# Side-chain replacements in a minibinder for a mycobacterial CHAP domain

The starting design is an 84-residue helical minibinder set against a CHAP domain-containing protein from Mycobacteriaceae.

Target: MVEIATGQIGVCETANNGGIPLTRYVHPFAPGSPGVPWCAFFVSWCYLQTTGSRPPWNNPGWVQSIYAWAANNRRLVGTPLRGDMFGLGGNHIGLVARSLRDRIITVEGNTSTGCVRSNERPLTGLWFGRPK

Starting design: QASSPASELYRFLNRLLREALREVRRRGSSSPEDAYELLVAPLEKVAKSKDKKKKRQRAYAKYQLHQMKQNDTLKDFDAIVKAQ

Here is the predicted structure of the unmutated complex.
């Protein structure tokens, strides 16, 4: 998943969640959808590209559904590893590209710049889910 | 600049979810069916709105309602309620 996600760095939305993120990440799961938040769709798309299969979580566009899958299937983990998902409550989700002692290096869609980006985040307030 | 207009849609959905979960807790309930119904009702109201200023909220509500009507959605709400 991380390799696929890293290859998308620099893909940016247009106004109102339009552009390539809508057609590439959202429409495979929600054909004909208008612009909508796409951080969860991005993670779901990375799963699809990596495995060739639809994600196991019920709603590919809803952070809480991805969390619920991880909780229901004993996939929540305390210590993040490369390839894990991270979530910020129900508000945001992305991928762990590298785990450090007190922080992670991420790849995330639908960031504050409207792009797929790598960020550095402290562990505080994050949950982690292991998709494999 | 914390967020785009897209972040407003997540804040909208999360507000409705928090209100639903607060009501579940106020009833002394742990029922995923209660949480589901208490979230679906306000989403349906938004989905039926003809307010031109709510076009994106209406589209987002319709998407979420379509997803939530699948059988596995109660398993999602079971985990969400338990996380309270």
């Amino acid at each position: 998943m991380v390799e696929i996600a890293t290859g998308q760095i620099g893909v940016c939305e247009t106004a109102n969640n339009g552009g390539i993120p809508l057609t590439r990440y959202v429409h495979p799961f929600a054909p004909g959808s208008p612009g909508v938040p796409w951080c969860a769709f991005f993670v779901s798309w990375c799963y699809l590209q990596t495995t060739g299969s639809r994600p196991p979580w019920n709603n590919p566009g809803w952070v809480q559904s991805i969390y619920a899958w991880a909780a229901n299937n004993r996939r929540l983990v305390g210590t993040p590893l490369r390839g894990d998902m991270f979530g910020l409550g129900g508000n945001h989700i992305g991928l762990v590209a590298r785990s450090l002692r007190d922080r992670i290096i991420t790849v995330e869609g639908n960031t504050s710049t409207g792009c797929v980006r790598s960020n550095e985040r402290p562990l505080t307030g994050l949950w982690f889910g292991r998709p494999k | 600049q914390a967020s785009s207009p897209a972040s407003e849609l997540y804040r909208f959905l999360n507000r409705l979810l928090r209100e639903a979960l607060r009501e579940v807790r106020r009833r002394g309930s742990s029922s995923p069916e209660d949480a589901y119904e208490l979230l679906v009702a306000p989403l349906e109201k938004v989905a039926k709105s003809k307010d031109k200023k709510k076009k994106r909220q209406r589209a987002y509500a319709k998407y979420q309602l379509h997803q939530m009507k699948q059988n596995d959605t109660l398993k999602d709400f079971d985990a969400i309620v338990k996380a309270q």

Binder helix 1 runs past the target's Pro37, Trp62 and Asn91. Helix 3 reaches target Asn16, Val36, Phe41 and Asn59, while helix 4 lies along the target helix bearing Gln64, Ser65 and Ala68.

All structures and binding outcomes here are predictions from modeled interfaces, not measurements. Each candidate is built on and compared with the incumbent, the best design so far. Residues belong to the binder unless marked as the target's.

## Candidate 1

Phenylalanine goes in place of Leu13, which rests on target Trp62, and proline in place of Asp72, which grazes target Asn58. The candidate is predicted to bind worse. Phe13 keeps its partner and Pro72 gains a backbone hydrogen bond to target Asn58, but Tyr10 loses its bond to target Gly61. Added bulk or loop stiffness may shift the fit.

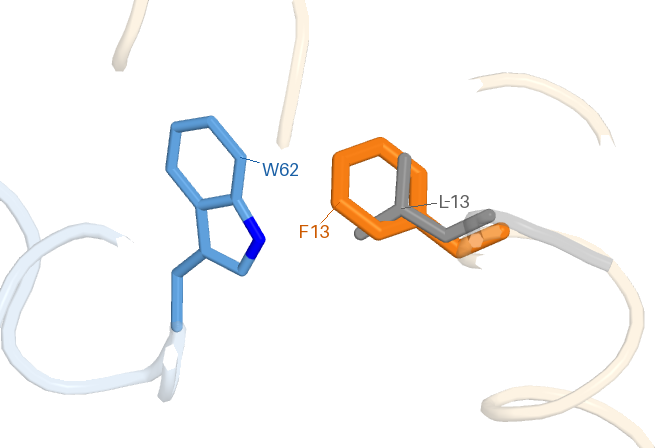
Leu13 to phenylalanine beside target Trp62, with the old side chain gray, the new one orange and target residues blue. These views use one predicted model apiece and draw its polar contacts as dashes; the text goes by what most predictions agree on, which may be fewer bonds.

## Candidate 2

This candidate has lysine in place of Ala6 and glycine in place of Tyr60. Both old residues contact target Pro37, and Tyr60 also covers target Val36. The predicted effect is strongly negative, and no reliable pose emerges. Glycine removes a broad packing surface and may weaken helix 3, though lysine could also crowd the site.

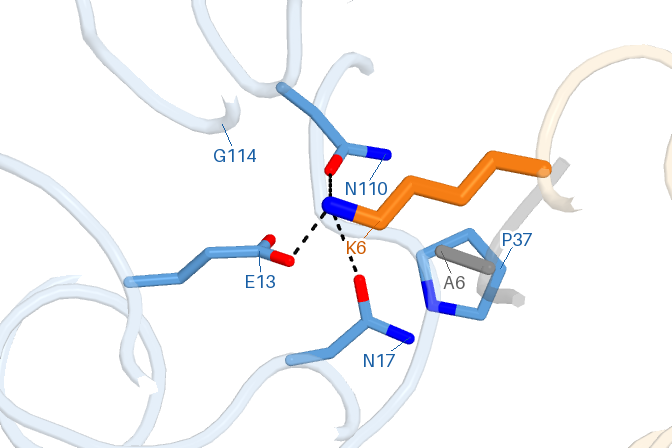
Ala6 to lysine, with target Asn17, Pro37 and Asn110.

## Candidate 3

Alanine stands in place of Leu39, which brushes target Trp62, and aspartate in place of Gln64, a hydrogen-bond partner of target Asn59. By the score, the result is far inferior. Its placement is too uncertain to read contacts from. Both side chains shrink, possibly loosening the binder's core or interface.

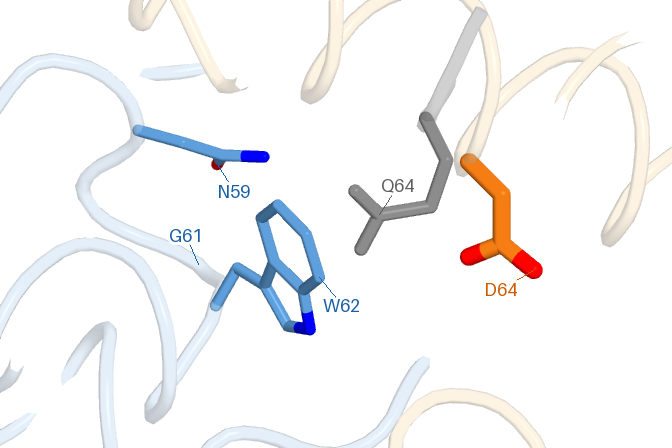
Gln64 to aspartate, overlaid on the earlier pose, with target Asn59, Gly61 and Trp62.

## Candidate 4

Threonine goes in place of both Gln67 and Asp76. Gln67 lies against target Asn59; Asp76 contacts target Asn58, Ser65 and Ala68, hydrogen-bonding to the serine. Predicted binding is worse. Thr67 makes no stable contact, and Thr76 touches target Trp62 and Ser65 without the bond. Lost polar contacts are a plausible cause.

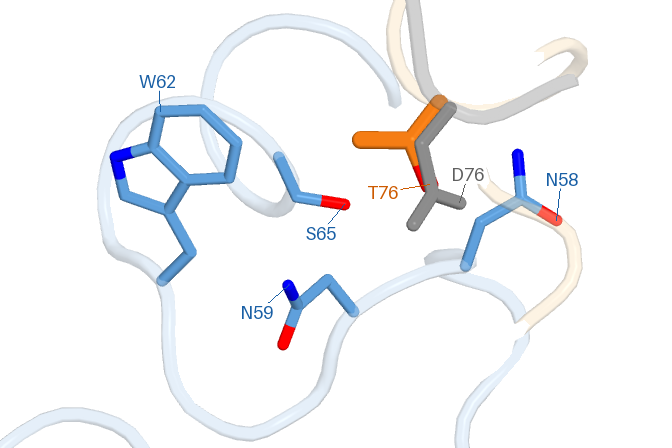
Asp76 to threonine, the old binder overlaid on the new pose, with target Asn58, Trp62 and Ser65.

## Candidate 5

The replacements are alanine in place of Ser4, which skims target Glu13 and Asn17, and serine in place of Ala79, which meets target Ala68. The pair is inferior by the score. Ala4 loses contact, while Ser79 keeps its partner. A hydroxyl may suit that nonpolar spot poorly.

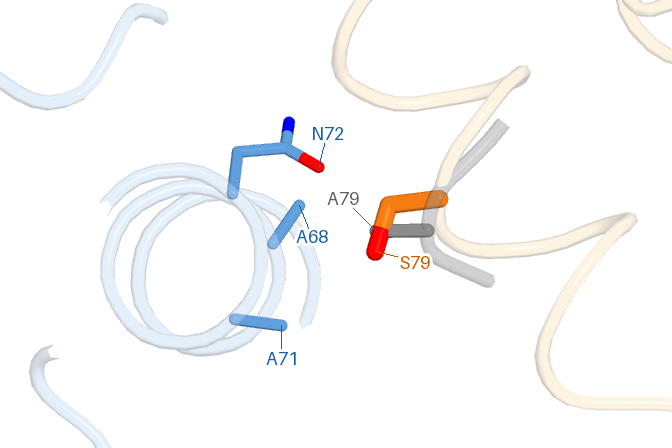
Ala79 to serine, with target Ala68, Ala71 and Asn72.

## Candidate 6

Here isoleucine is in place of Leu17, which leans on target Gln64, and phenylalanine in place of Ala83, which leans on target Tyr67. The predicted effect is negative. Ile17 switches to target Trp62 and Phe83 to target Ala71, while Tyr10 loses its hydrogen bond. Neither new shape seems to fit the original site.

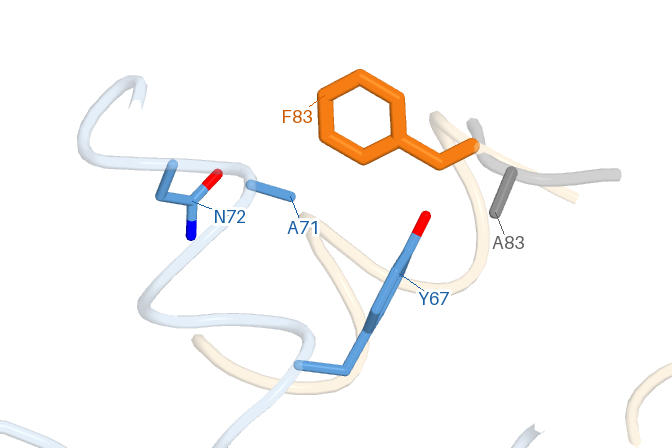
Ala83 to phenylalanine, with target Tyr67, Ala71 and Asn72.

## Candidate 7

The sole replacement is alanine in place of Leu17, the neighbor of target Gln64. It is predicted to bind much worse. Ala17 has no lasting target contact, suggesting that leucine's reach matters here.

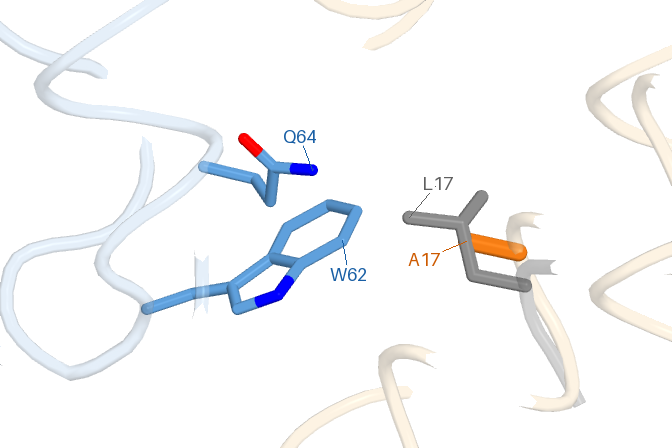
Leu17 to alanine, with target Trp62 and Gln64.

## Candidate 8

Glutamine goes in place of Tyr10, and lysine in place of Arg56. Tyr10 contacts target Pro37, Cys39 and Val63 and bonds to the backbone of target Gly61; Arg56 engages target Asn16, Asn17 and Gly35. The score is essentially unchanged, so the incumbent stays. Gln10 keeps target Pro37 and bonds to the backbone of target Asn91, while Lys56 bonds only to target Asn16. Gains and losses may cancel.

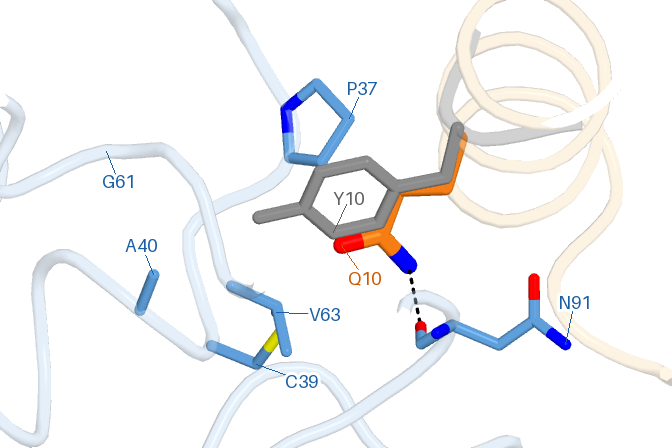
Tyr10 to glutamine, with target Pro37, Cys39, Gly61, Val63 and Asn91.

## Candidate 9

Glutamine again stands in place of Tyr10, with its contacts around target Pro37, now alongside aspartate in place of Ser49, a loop residue off the interface. This candidate is superior by the score and becomes the incumbent, carrying both replacements forward. Gln10 repeats its bond to target Asn91, Asn14 settles against target Gly90, and Asp49 makes no stable contact. Glutamine may suit this polar edge when Arg56 is kept, but aspartate could contribute indirectly.

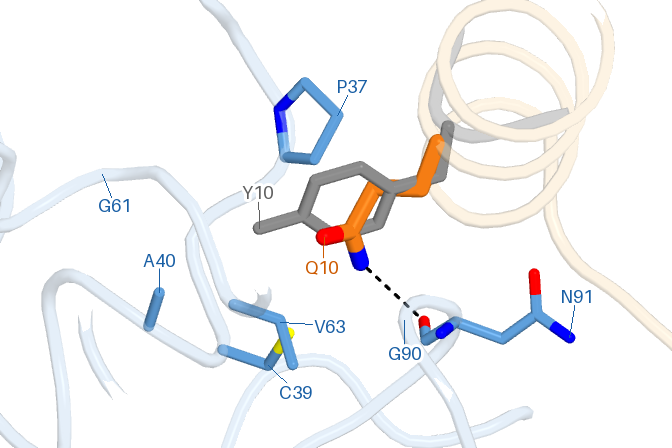
Tyr10 to glutamine, with target Pro37, Gly61, Gly90 and Asn91.

## Candidate 10

Phenylalanine goes in place of Tyr63, which touches target Ala30 and Phe41 and hydrogen-bonds to target Asn59 and Gly61. The predicted effect is positive, and Phe63 joins the incumbent. The ring gives up both bonds and nestles among target Ala30, Ser33, Val36 and Phe41. Gln64 and Gln67 leave target Asn59, while Asn71 meets target Asn58 and Asn59. Losing the hydroxyl probably lets the ring sit better in a largely nonpolar patch.

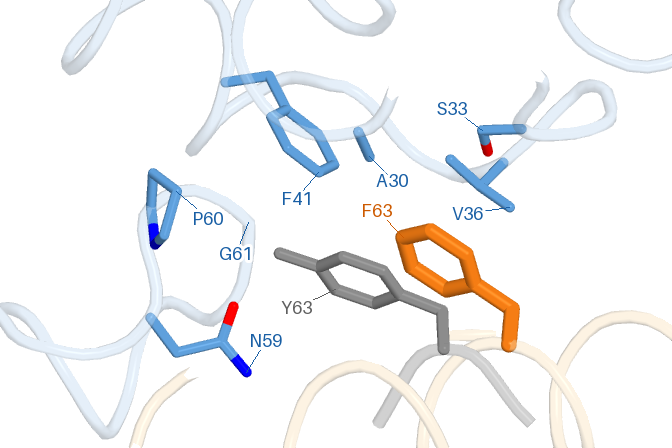
Tyr63 to phenylalanine, with target Ala30, Ser33, Val36, Phe41, Asn59 and Gly61.

## Candidate 11

This candidate has serine in place of Asn14, which bonds to target Gly90 and Asn91, and lysine in place of Arg56, which bonds to target Asn16, Asn17 and Gly35. It is predicted to bind far worse. Both new residues make only glancing contact. Serine is probably too short, and lysine lacks arginine's branched set of donors; their shares of the loss are unresolved.

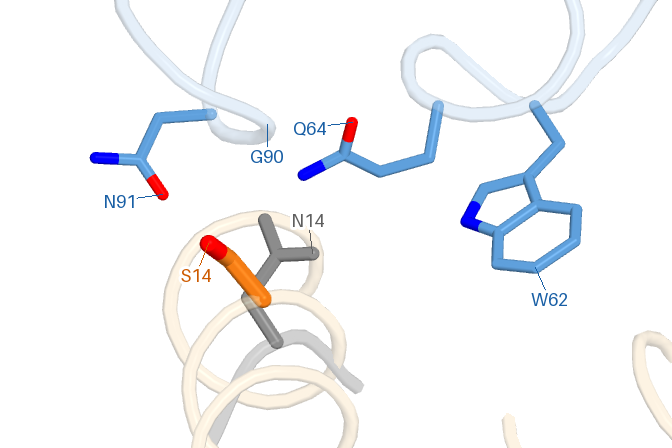
Asn14 to serine, with target Gln64, Gly90 and Asn91.

## Candidate 12

Valine goes in place of Leu17, beside target Gln64, and tyrosine in place of Phe63, in the patch around target Phe41. The result is markedly inferior by the score. Tyr63 recovers its hydrogen bonds, Val17 shifts to target Trp62, and Gln10 loses its bond to target Asn91. Both replacements may cost something, judging from candidates 7 and 10.

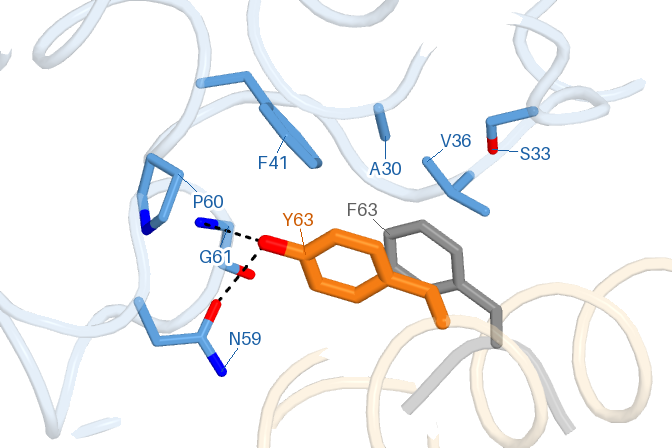
Phe63 to tyrosine, with target Ala30, Val36, Phe41, Asn59 and Gly61.

## Candidate 13

Methionine stands in place of Phe77, which lies on target Trp62, and proline in place of Ala79, which lies on target Ala68. The predicted effect is neutral, and neither is adopted. Both contacts persist, and Pro79 adds target Asn72. The extra packing may be offset by proline's strain on the helix.

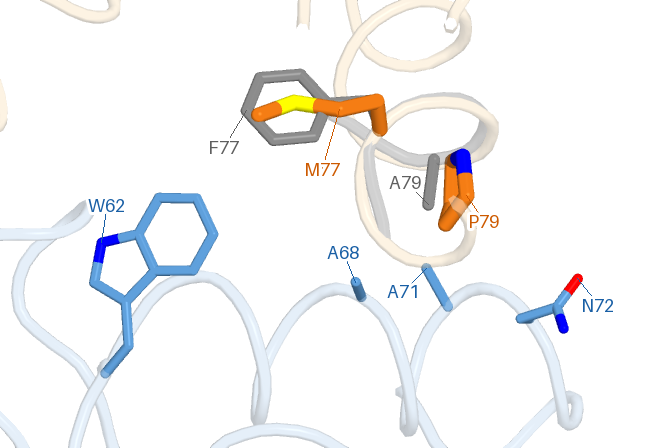
Phe77 to methionine and Ala79 to proline, with target Trp62, Ala68 and Asn72.

## Candidate 14

The replacements are glutamine in place of Asn71, which contacts target Asn58 and Asn59, and asparagine in place of Thr73, which contacts target Trp62. Predicted binding is much worse. Neither new residue holds on to the target, suggesting that this turn depends on shape as well as polarity.

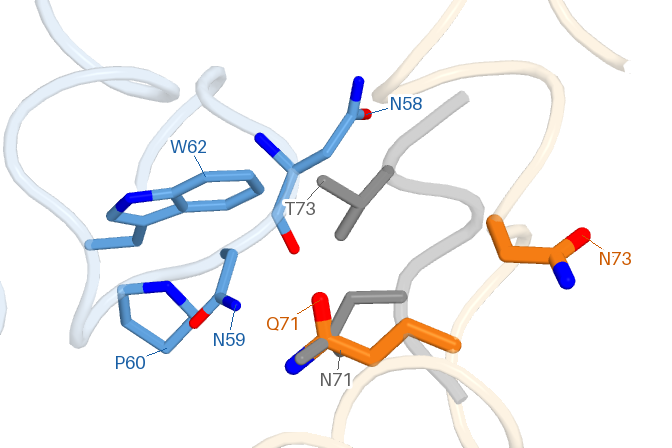
Asn71 to glutamine and Thr73 to asparagine, with target Asn58, Asn59 and Trp62.

## Candidate 15

Phenylalanine goes in place of Leu39, which now rests on target Trp62. The score hardly moves, and Leu39 stays. Phe39 makes the same contact, so either hydrophobic side chain appears adequate.

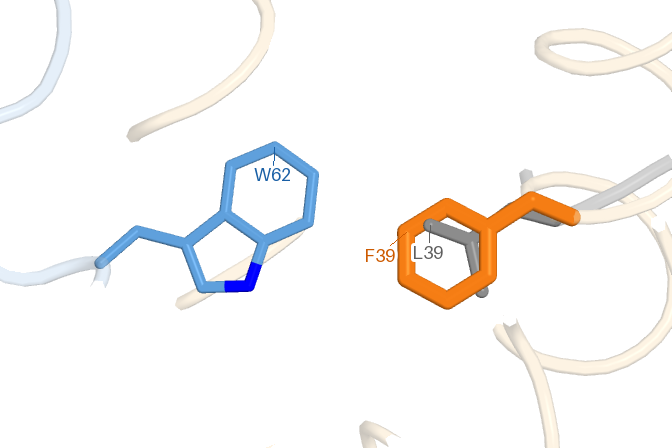
Leu39 to phenylalanine beside target Trp62.

## Candidate 16

Arginine goes in place of Lys48, away from the interface, and methionine in place of Phe77, against target Trp62. The candidate is predicted to bind better, and both enter the incumbent. Arg48 stays clear of the target, and Met77 only grazes the tryptophan. Asn14 trades its bond to target Gly90 for one to target Gln64, and Ala6 moves to target Asn91. A small repositioning may help, but the contacts single out neither replacement.

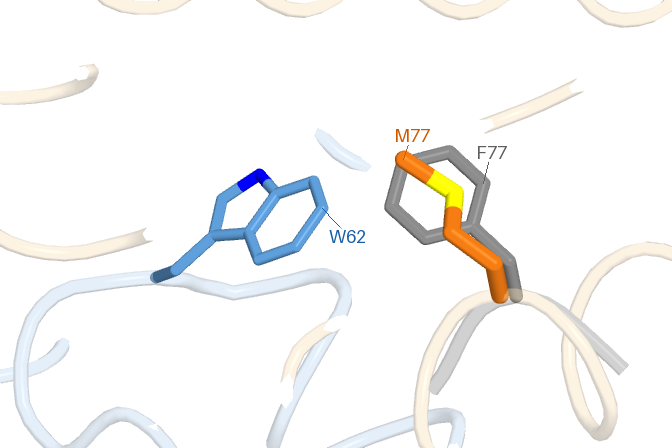
Phe77 to methionine beside target Trp62.

## Candidate 17

This candidate has aspartate in place of Glu8, which has no stable target contact, and phenylalanine in place of Leu39, on target Trp62. It is about level by the score, so the incumbent stands. Phe39 keeps the tryptophan contact and Leu13 loses it, while Pro5 reaches target His92, Thr111 and Arg121. These shifts may balance out.

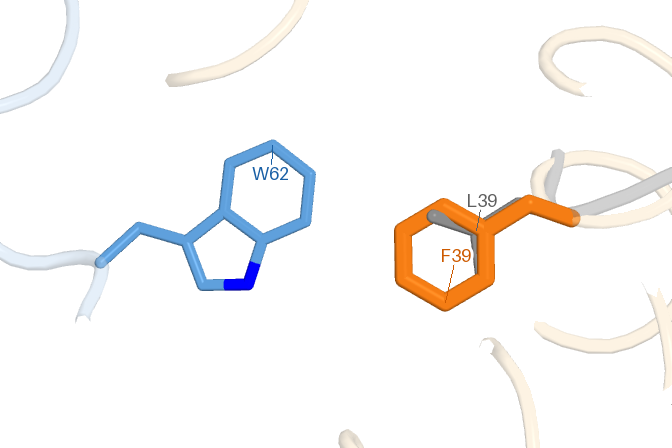
Leu39 to phenylalanine, with target Trp62.

## What the target wants

Candidate 16 is the best design, carrying Gln10, Arg48, Asp49, Phe63 and Met77. It is predicted to bind far better than the start, with a confidently modeled interface.

Final design: QASSPASELQRFLNRLLREALREVRRRGSSSPEDAYELLVAPLEKVARDKDKKKKRQRAYAKFQLHQMKQNDTLKDMDAIVKAQ

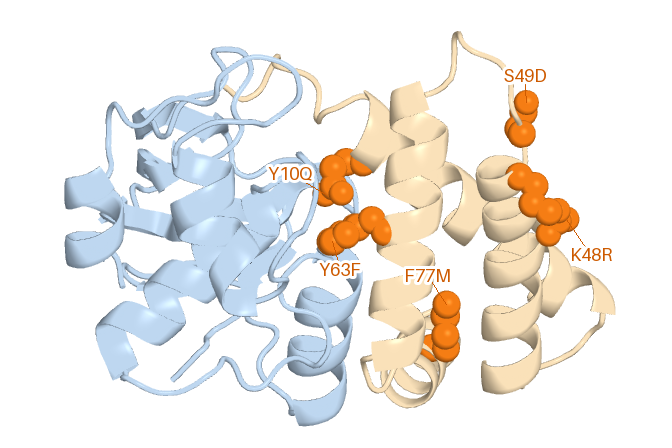
The final complex, with the target pale blue, the binder pale orange and side chains that differ from the start as orange spheres.

The clearest preferences, each tested alone, are phenylalanine over tyrosine at binder position 63, facing target Val36 and Phe41, and leucine over alanine at 17, facing target Gln64. Around target Trp62, the predictions favor hydrophobic packing from Leu13 and either leucine or phenylalanine at 39.

On evidence from paired replacements, they favor Gln10 and Tyr60 against target Pro37, and alanine at 79 and 83 along the target helix. They also favor polar side chains of the right reach: Asn14 for target Gln64 and Asn91, Arg56 for target Asn16 and Asn17, Asn71 for target Asn58 and Asn59, and Asp76 for target Ser65.

The predictions argue against shortening or beta-branching position 17, restoring the hydroxyl at 63, and pairings that strip the ring from 60 or break those polar contacts.